User: The target is an AsnC/Lrp ligand binding domain-containing transcription regulator from Thermoprotei, possibly just one domain of it. Where does my nanobody sit on it?

Target: MRARKMVKGYILVSTKPGKEYEVASEIMKIPFVSDVDVTYGLWDIVVRVEAPSLSDLDKIISNIRTLKFIEQTATLISQEMS

Starting nanobody: QVQLQESGGGLVQAGGSLRLSCAASGTIDNINLTGWYRQAPGKEREFVATILSSGRTGYADSVKGRFTISRDNAKNTVYLQMNSLKPEDTAVYYCAVTDRGSGGLAYWGQGTQVTVSS

Folding the sequences together gives this model.
Amino acid sequence: MRARKMVKGYILVSTKPGKEYEVASEIMKIPFVSDVDVTYGLWDIVVRVEAPSLSDLDKIISNIRTLKFIEQTATLISQEMS
Amino acid sequence: QVQLQESGGGLVQAGGSLRLSCAASGTIDNINLTGWYRQAPGKEREFVATILSSGRTGYADSVKGRFTISRDNAKNTVYLQMNSLKPEDTAVYYCAVTDRGSGGLAYWGQGTQVTVSS
């Protein structure tokens, strides 16, 4: 039996100023989100994801984009080396 | 199955303090305690405070400097210390959790009433 291949990555999120933690709280409620951190710089939130498929990753991205106060997102998929 | 118990609400005079507790119990190991929300009559439920896995905390502007969220991971419990209470803090306070084992469904407690008299 082959081990399940997880899609691992990061979703970078920018929000309306002052809403970063409210948005982070909502993102923590999305399936397959493994961690949420609020950052300084061009991006306000870094979301770590571990999803069973690219389809599930697309659902995470869609869920984030429908939240209030979202301005931009960018997705980074971890490079698989082995 | 996840069980949530919010407690610590009550009636308090303006300027007073209350400490709310939200304890999660059950057979689920993938519970993510996300923080506190509140709902006043005739209003939408609004964000109050959250605590990240890193331990960093975030607050709605209306409560910054007055409320403090904290977490005891060993007890699966999140606390909200509410100081310098104002009549506009009157609401039912809810904690929220996510059960990742059930496909990421969010659960709310039944709420605890906080009433601040002037």
């Amino acid at each position: 039996m082959r081990a399940r291949k997880m899609v691992k990555g990061y979703i970078l999120v920018s929000t309306k100023p002052g809403k970063e933690y409210e948005v982070a709280s909502e993102i923590m409620k999305i399936p397959f989100v493994s961690d949420v951190d609020v950052t300084y710089g061009l991006w306000d939130i870094v979301v770590r994801v571990e999803a069973p498929s690219l389809s599930d990753l697309d659902k995470i991205i869609s869920n984030i984009r429908t939240l209030k106060f979202i301005e931009q997102t960018a997705t980074l998929i971890s490079q698989e080396m082995s | 199955q996840v069980q949530l118990q919010e407690s610590g609400g009550g009636l308090v005079q303006a300027g007073g303090s209350l400490r709310l507790s939200c304890a999660a119990s059950g057979t689920i190991d993938n519970i993510n305690l996300t923080g506190w929300y509140r709902q006043a009559p005739g209003k939408e439920r609004e964000f109050v405070a959250t605590i990240l896995s890193s331990g960093r905390t975030g607050y709605a502007d209306s409560v910054k400097g007055r409320f403090t969220i904290s977490r005891d991971n060993a007890k699966n419990t999140v606390y909200l210390q509410m100081n310098s209470l104002k009549p506009e803090d009157t609401a039912v306070y809810y904690c929220a959790v996510t059960d990742r084992g059930s496909g990421g469904l969010a659960y709310w407690g039944q709420g605890t009433q906080v009433t601040v008299s002037s």

Reply: The site spans a helical face of the target, with Tyr21, Glu22, Ser25, Glu26, Met28 and Lys29, and a strand running from Ser34 to Val38. The binder's framework, CDR1 and CDR3 meet the helix, while CDR2 reaches across to the strand. Numbering is sequential along each chain rather than by an antibody scheme. Every structure and change in binding here is predicted, not measured.

User: What happens if the binder's CDR3 takes Thr98 to Leu?

Reply: Predicted binding is greatly reduced. Thr98 rests against target Lys29, whereas the Leu variant cannot be placed reliably on the target. A larger, purely hydrophobic side chain may suit this spot poorly.

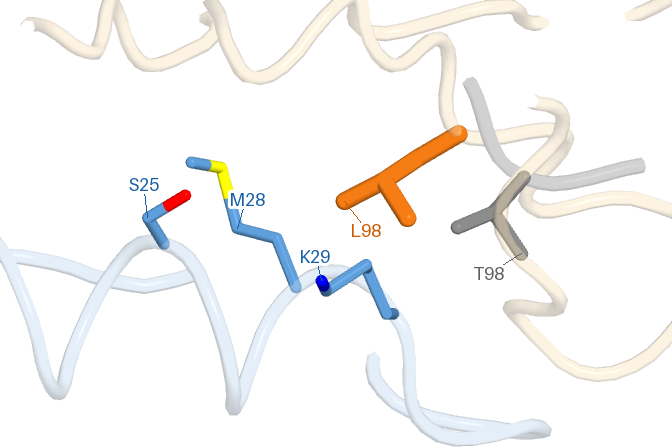
Thr98 to Leu is shown near target Ser25, Met28 and Lys29, with the old side chain gray, the new one orange and target residues blue. Throughout, dashed lines are the polar contacts of just the one model drawn; the discussion ignores those that don't recur across predictions.

User: How about Leu52 to Phe, Arg56 to Gly and Thr98 to Asp together?

Reply: That ranks far worse than the start. In CDR2, Leu52 nestles among target Tyr21, Met28, Asp37 and Val38, while Arg56 forms a salt bridge with Asp37 and a hydrogen bond to the Val38 backbone. Gly cannot replace those side-chain bonds, but with three mutations and no dependable complex, the cause stays open.

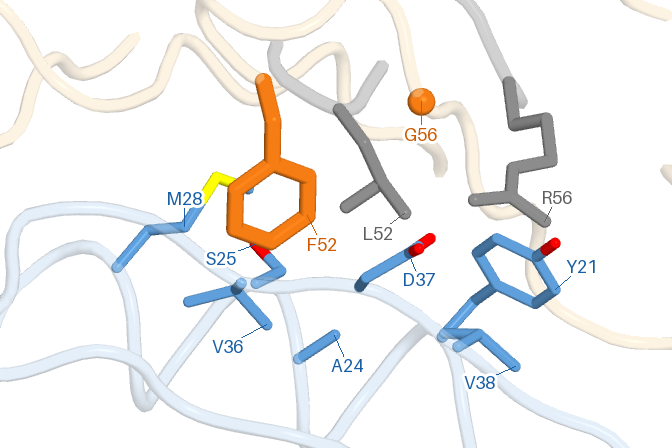
Leu52 to Phe and Arg56 to Gly appear beside target Tyr21, Met28, Asp37 and Val38.

User: And Arg56 to Lys with Ala96 to Ser?

Reply: This pair ranks better and becomes the baseline for the next round. Lys56 keeps the bonds to target Asp37 and Val38 and also lies against Tyr21. Ser96 in CDR3 grazes target Lys29, where Ala had no steady contact, and binder Tyr37 gains packing against target Glu26. Lys may fit more snugly, though either mutation could be responsible.

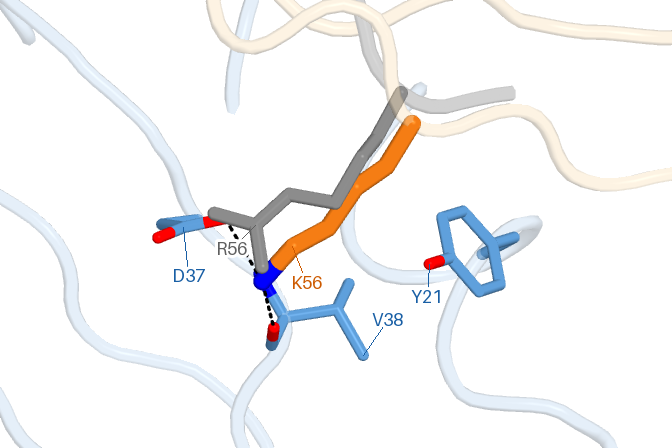
Arg56 to Lys is drawn with target Tyr21, Asp37 and Val38.

User: What do Ile51 to Val, Arg100 to Phe and Gly104 to Ser do?

Reply: They are predicted to diminish binding sharply. In CDR3, Arg100 pairs with target Asp35 and bonds to the Ser34 backbone, and Gly104 skims target Lys29 through Phe32. Ile51 in CDR2 only brushes target Met28. The variant has no trustworthy placement, so lost charge or crowding are just possibilities.

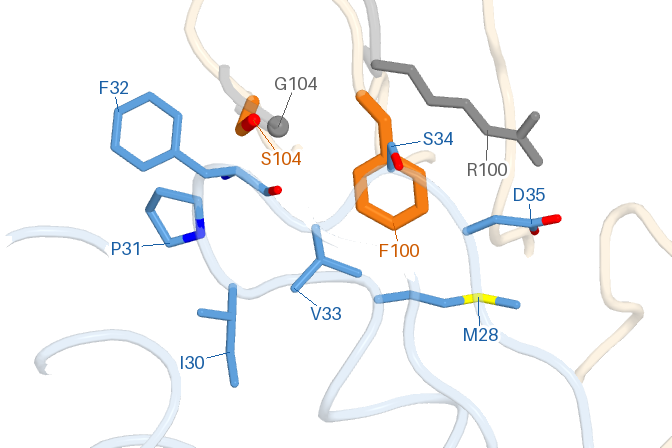
Gly104 to Ser and Arg100 to Phe are shown along target Ile30 through Asp35.

User: Suppose the mutations are Lys56 to Leu, Ser96 to Ala and Ala106 to Leu?

Reply: The design ranks far below the baseline, and its position on the target is uncertain. Leu56 cannot form the salt bridge to target Asp37. Ser96 and Ala106 both neighbor target Lys29, so the CDR3 changes might contribute too.

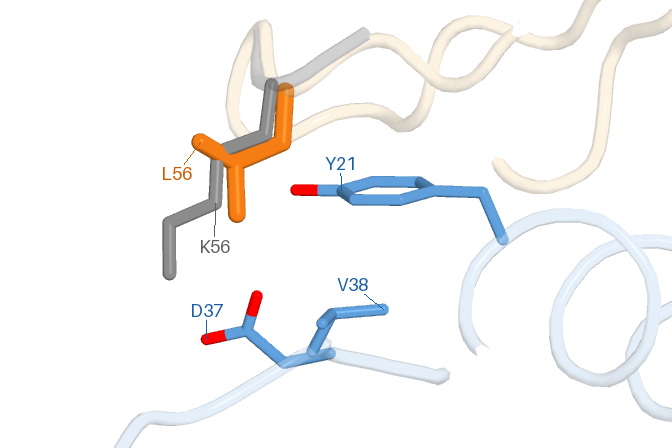
Lys56 to Leu appears with target Tyr21, Asp37 and Val38.

User: What about Ser53 to Ile alone?

Reply: Predicted binding is much reduced. Ser53 in CDR2 hydrogen-bonds to target Asp35, and no convincing complex emerges with Ile. Trading a small hydroxyl for bulky hydrocarbon probably leaves that carboxylate without its partner.

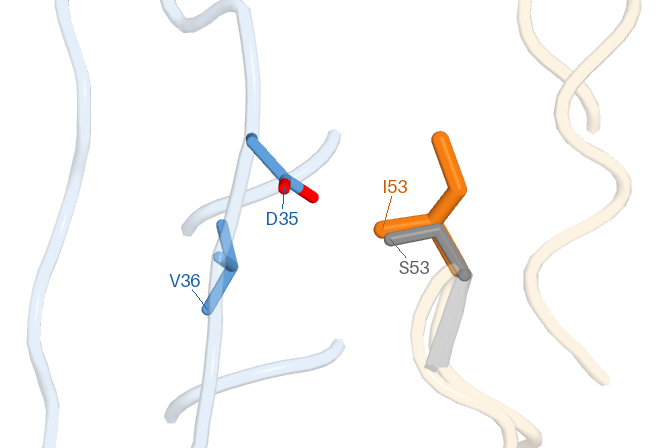
Ser53 to Ile is pictured beside target Asp35 and Val36.

User: And Leu52 to Phe by itself?

Reply: It ranks far worse. Leu52 fits between the target's helix and strand, touching Tyr21, Met28, Asp37 and Val38. The Phe variant finds no reliable seat, which suggests that a rigid ring is too large or awkwardly shaped for the space.

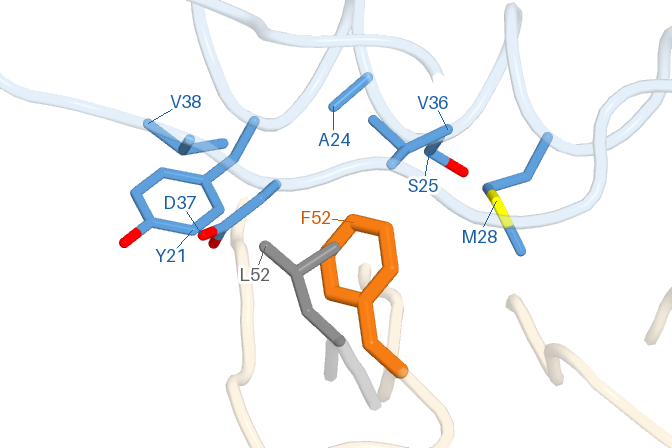
Leu52 to Phe is shown among target Tyr21, Met28, Asp37 and Val38.

User: How does Lys56 to Met fare?

Reply: It is predicted to diminish binding greatly, leaving no well-defined complex. Met is long and flexible like Lys, but lacks the amino group that bonds to target Asp37 and the Val38 backbone. Hydrophobic contact with target Tyr21 is apparently not enough.

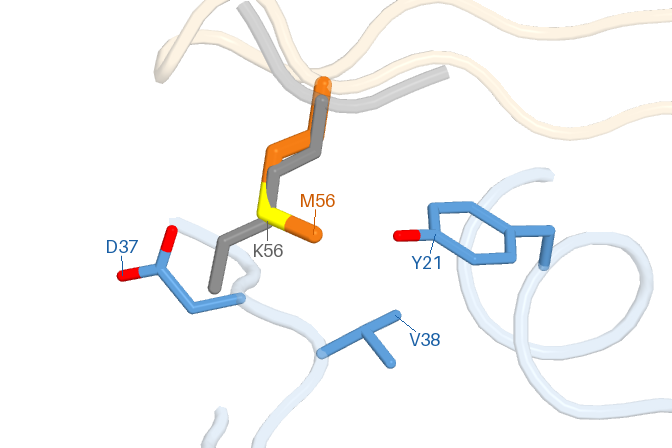
Lys56 to Met is drawn near target Tyr21, Asp37 and Val38.

User: What comes of Ile51 to Val, Thr98 to Lys and Arg100 to Gln?

Reply: Predicted binding is improved, and all three enter the baseline. Thr98 had only glancing contact with target Met28 and Lys29. Lys98 lies along Lys29 and hydrogen-bonds to the target backbone at Met28, Ile30 and Val33, where carbonyl oxygens suit its positive tip. Gln100 gives up Arg's bonds and just grazes target Val33 and Ser34, Val51 still brushes target Met28, and binder Tyr37 loses its packing against target Glu26. Lys98 is a plausible source of the gain, but this round does not isolate it.

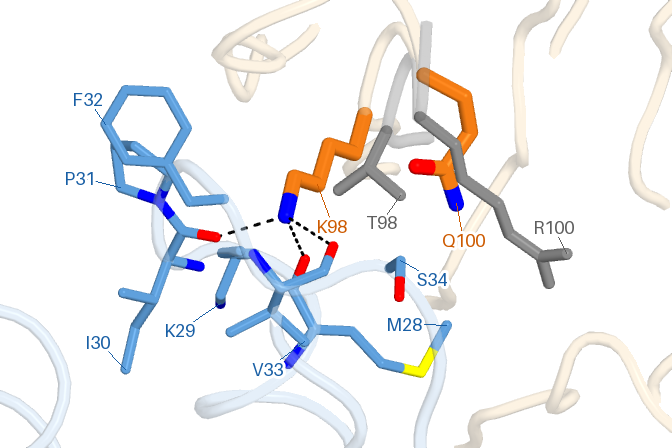
Thr98 to Lys and Arg100 to Gln appear along target Met28 through Ser34.

User: What about Gly35 to Ser in CDR1?

Reply: That is predicted to boost binding, and it is carried forward. Gly35 had no steady contact, while Ser hydrogen-bonds to target Ser25, probably adding a polar link without crowding the helix. Binder Tyr37 regains its packing against target Glu26, though Lys98 loses its own against target Lys29.

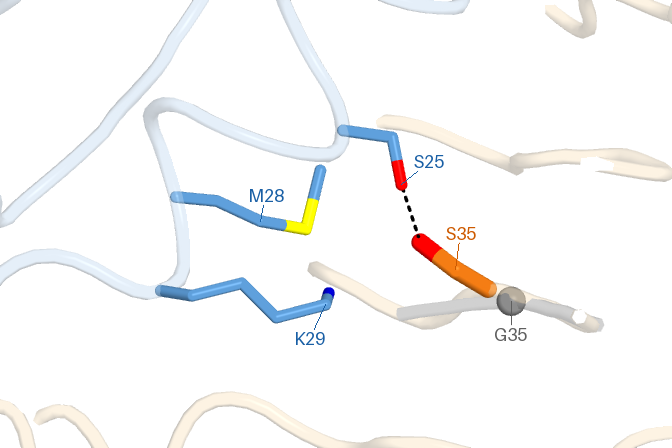
Gly35 to Ser is shown with target Ser25, Met28 and Lys29.

User: And Ser35 to Tyr at the same position?

Reply: It ranks far worse than the new baseline. Tyr presses against target Ser25, Met28 and Lys29, but the hydrogen bond disappears. Binder Tyr37 and Ala106 also lose their packing against target Glu26 and Lys29, respectively, so the ring seems to wedge the surfaces apart.

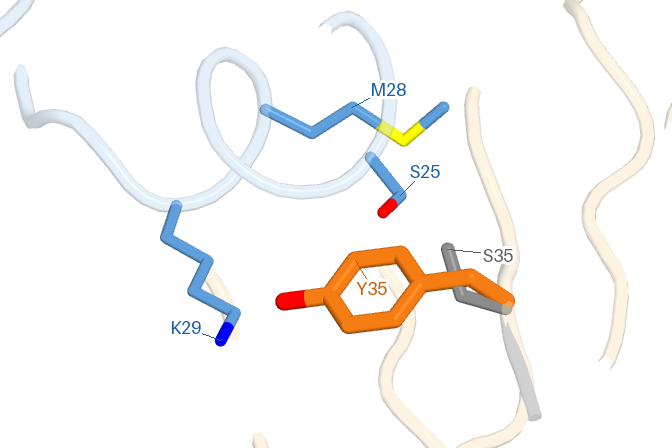
Ser35 to Tyr is shown with target Ser25, Met28 and Lys29.

User: How do Leu33 to Arg and Thr50 to Leu compare?

Reply: Together they leave predicted binding greatly reduced. Leu33 in CDR1 touches target Met28, and Thr50 in CDR2 sits against target Tyr21 and Ser25. The variant cannot be positioned with confidence; either charge beside the methionine or extra bulk against the helix could be why.

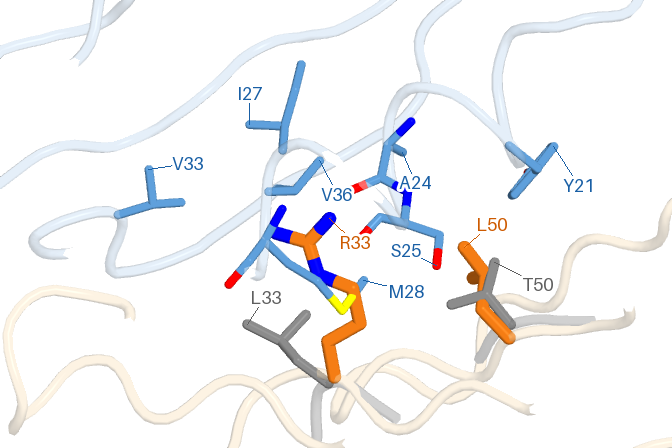
Leu33 to Arg and Thr50 to Leu appear near target Tyr21, Ser25 and Met28.

User: What if Ser35 to Tyr comes with Lys98 to Val?

Reply: The combination ranks far worse, with no credible bound arrangement. Val cannot make Lys98's hydrogen bonds to the target backbone. However, Tyr35 was already very costly alone, so Val's share is unknown.

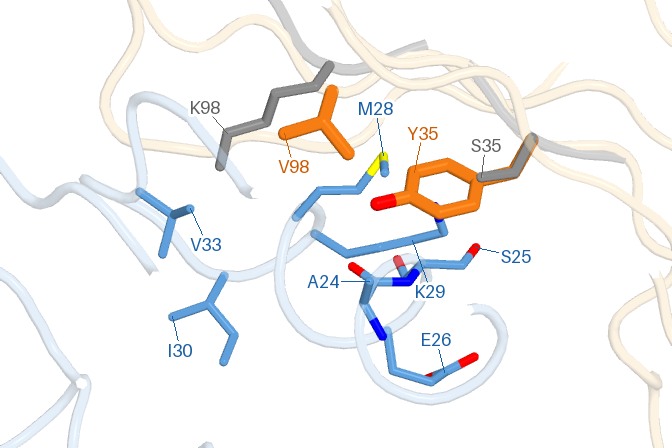
Lys98 to Val and Ser35 to Tyr are drawn with target Ser25, Met28, Lys29, Ile30 and Val33.

User: What does Thr57 to Leu do?

Reply: Predicted binding is essentially unchanged, and the baseline keeps Thr. Either side chain at this CDR2 position only skims target Tyr21, which probably explains the indifference.

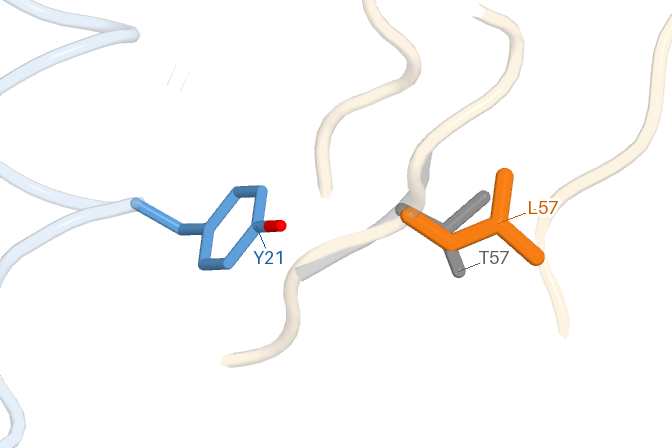
Thr57 to Leu is pictured beside target Tyr21.

User: And Lys56 to His?

Reply: His ranks far below Lys and yields no dependable complex. Being shorter and mostly uncharged at neutral pH, it probably cannot maintain the links to target Asp37 and Val38.

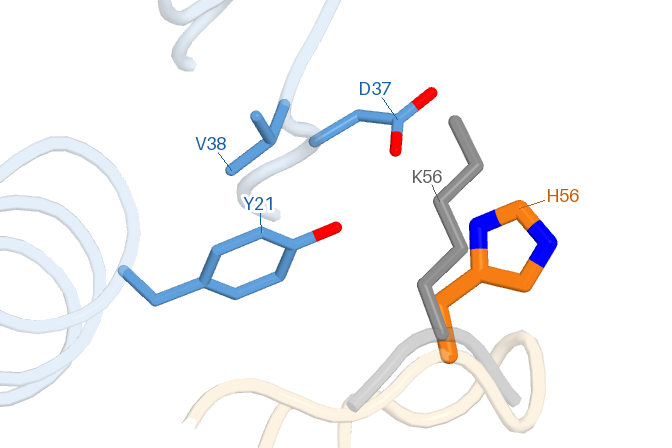
Lys56 to His appears near target Tyr21, Asp37 and Val38.

User: How about Lys98 to Pro?

Reply: It is predicted to diminish binding substantially. Pro still touches target Met28 but cannot donate the hydrogen bonds to Met28, Ile30 and Val33. The binder shifts, its Asn32 gaining contacts with target Met28 and Asp35, and its Leu33 with Ser25. Meanwhile Leu52 leaves target Asp37 and Val38, and Ser53 loses target Asp35. Lys98 may help hold the binder in register, although Pro could also distort CDR3.

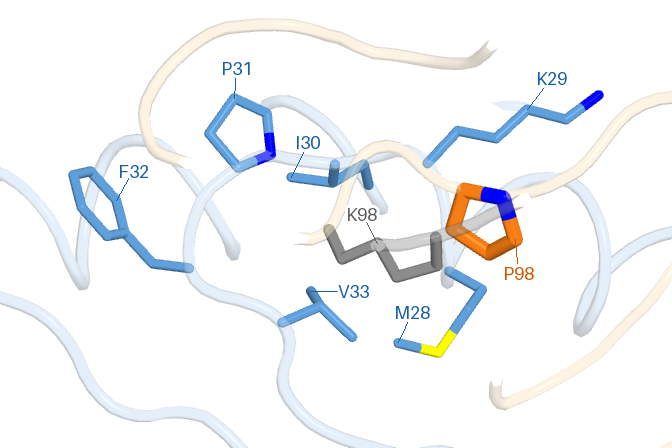
Lys98 to Pro is shown along target Met28 through Val33.

User: What about Leu33 to Ser, Leu52 to Tyr and Lys56 to Thr?

Reply: This round ranks far worse, and the placement is unresolved. The mutations shrink a contact partner of target Met28, put a ring where Phe fared badly, and remove the charge facing target Asp37. Any of them might contribute.

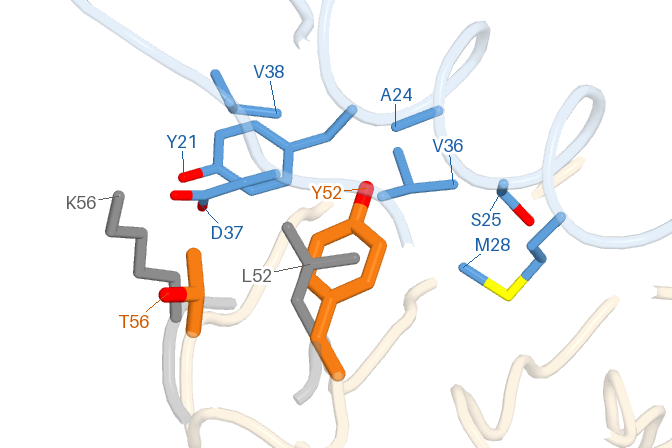
Leu52 to Tyr and Lys56 to Thr are drawn among target Tyr21, Met28, Asp37 and Val38.

User: What follows from Gly103 to Ala in CDR3?

Reply: It ranks about level with the baseline, so Gly stays. A faint contact with target Phe32 becomes a hydrogen bond between the two backbones. The contacts do not explain why that brings no gain.

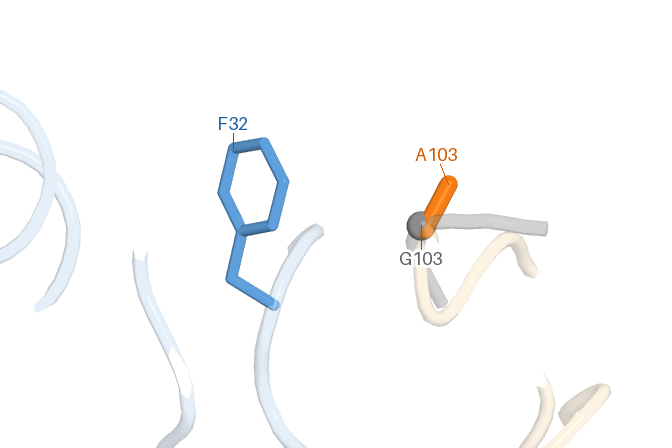
Gly103 to Ala appears beside target Phe32.

User: And Ser35 to Ala, Ser53 to Val and Gly58 to Arg?

Reply: Predicted binding is sharply reduced, and no reliable complex results. The hydroxyls that bond to target Ser25 and Asp35 are both gone, and a large charged residue replaces a CDR2 glycine that grazed target Tyr21. Their effects cannot be separated.

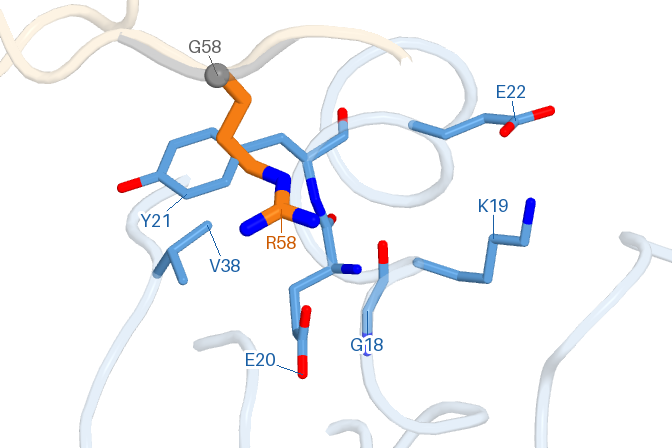
Gly58 to Arg is shown near target Gly18 through Glu22 and Val38.

User: Which design is best overall?

Reply: It is the one carrying Gly35 to Ser, Ile51 to Val, Arg56 to Lys, Ala96 to Ser, Thr98 to Lys and Arg100 to Gln. It ranks far better than the start, and its interface is predicted with confidence.

Final nanobody: QVQLQESGGGLVQAGGSLRLSCAASGTIDNINLTSWYRQAPGKEREFVATVLSSGKTGYADSVKGRFTISRDNAKNTVYLQMNSLKPEDTAVYYCSVKDQGSGGLAYWGQGTQVTVSS

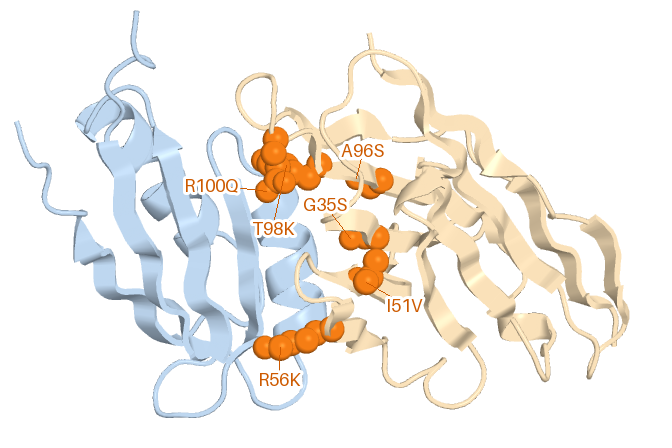
The whole final complex shows the target pale blue and the binder pale orange, with side chains that differ from the start as orange spheres.

User: So what does this target want from a binder?

Reply: The predictions favor two positively charged anchors: Lys56 facing target Asp37 and the Val38 backbone, and Lys98 reaching the target backbone at Met28, Ile30 and Val33. They also favor small hydroxyls at binder positions 35 and 53, for target Ser25 and Asp35, and Leu52 between helix and strand.

The target helix is further covered by binder Leu33, Thr50 and Ala106 and the framework aromatics Tyr37, Phe47 and Trp108, while binder Arg45 pairs with target Glu26. None of those is varied alone, so their preferences are less certain.

The predictions argue against removing the charge at binder position 56, putting rings at 35 or 52, using a bulky hydrophobic residue at 53, or placing Leu or Pro at 98. Positions 57 and 103 tolerate the mutations tried. Overall, they favor well-placed polar groups and a close fit over added hydrophobic bulk.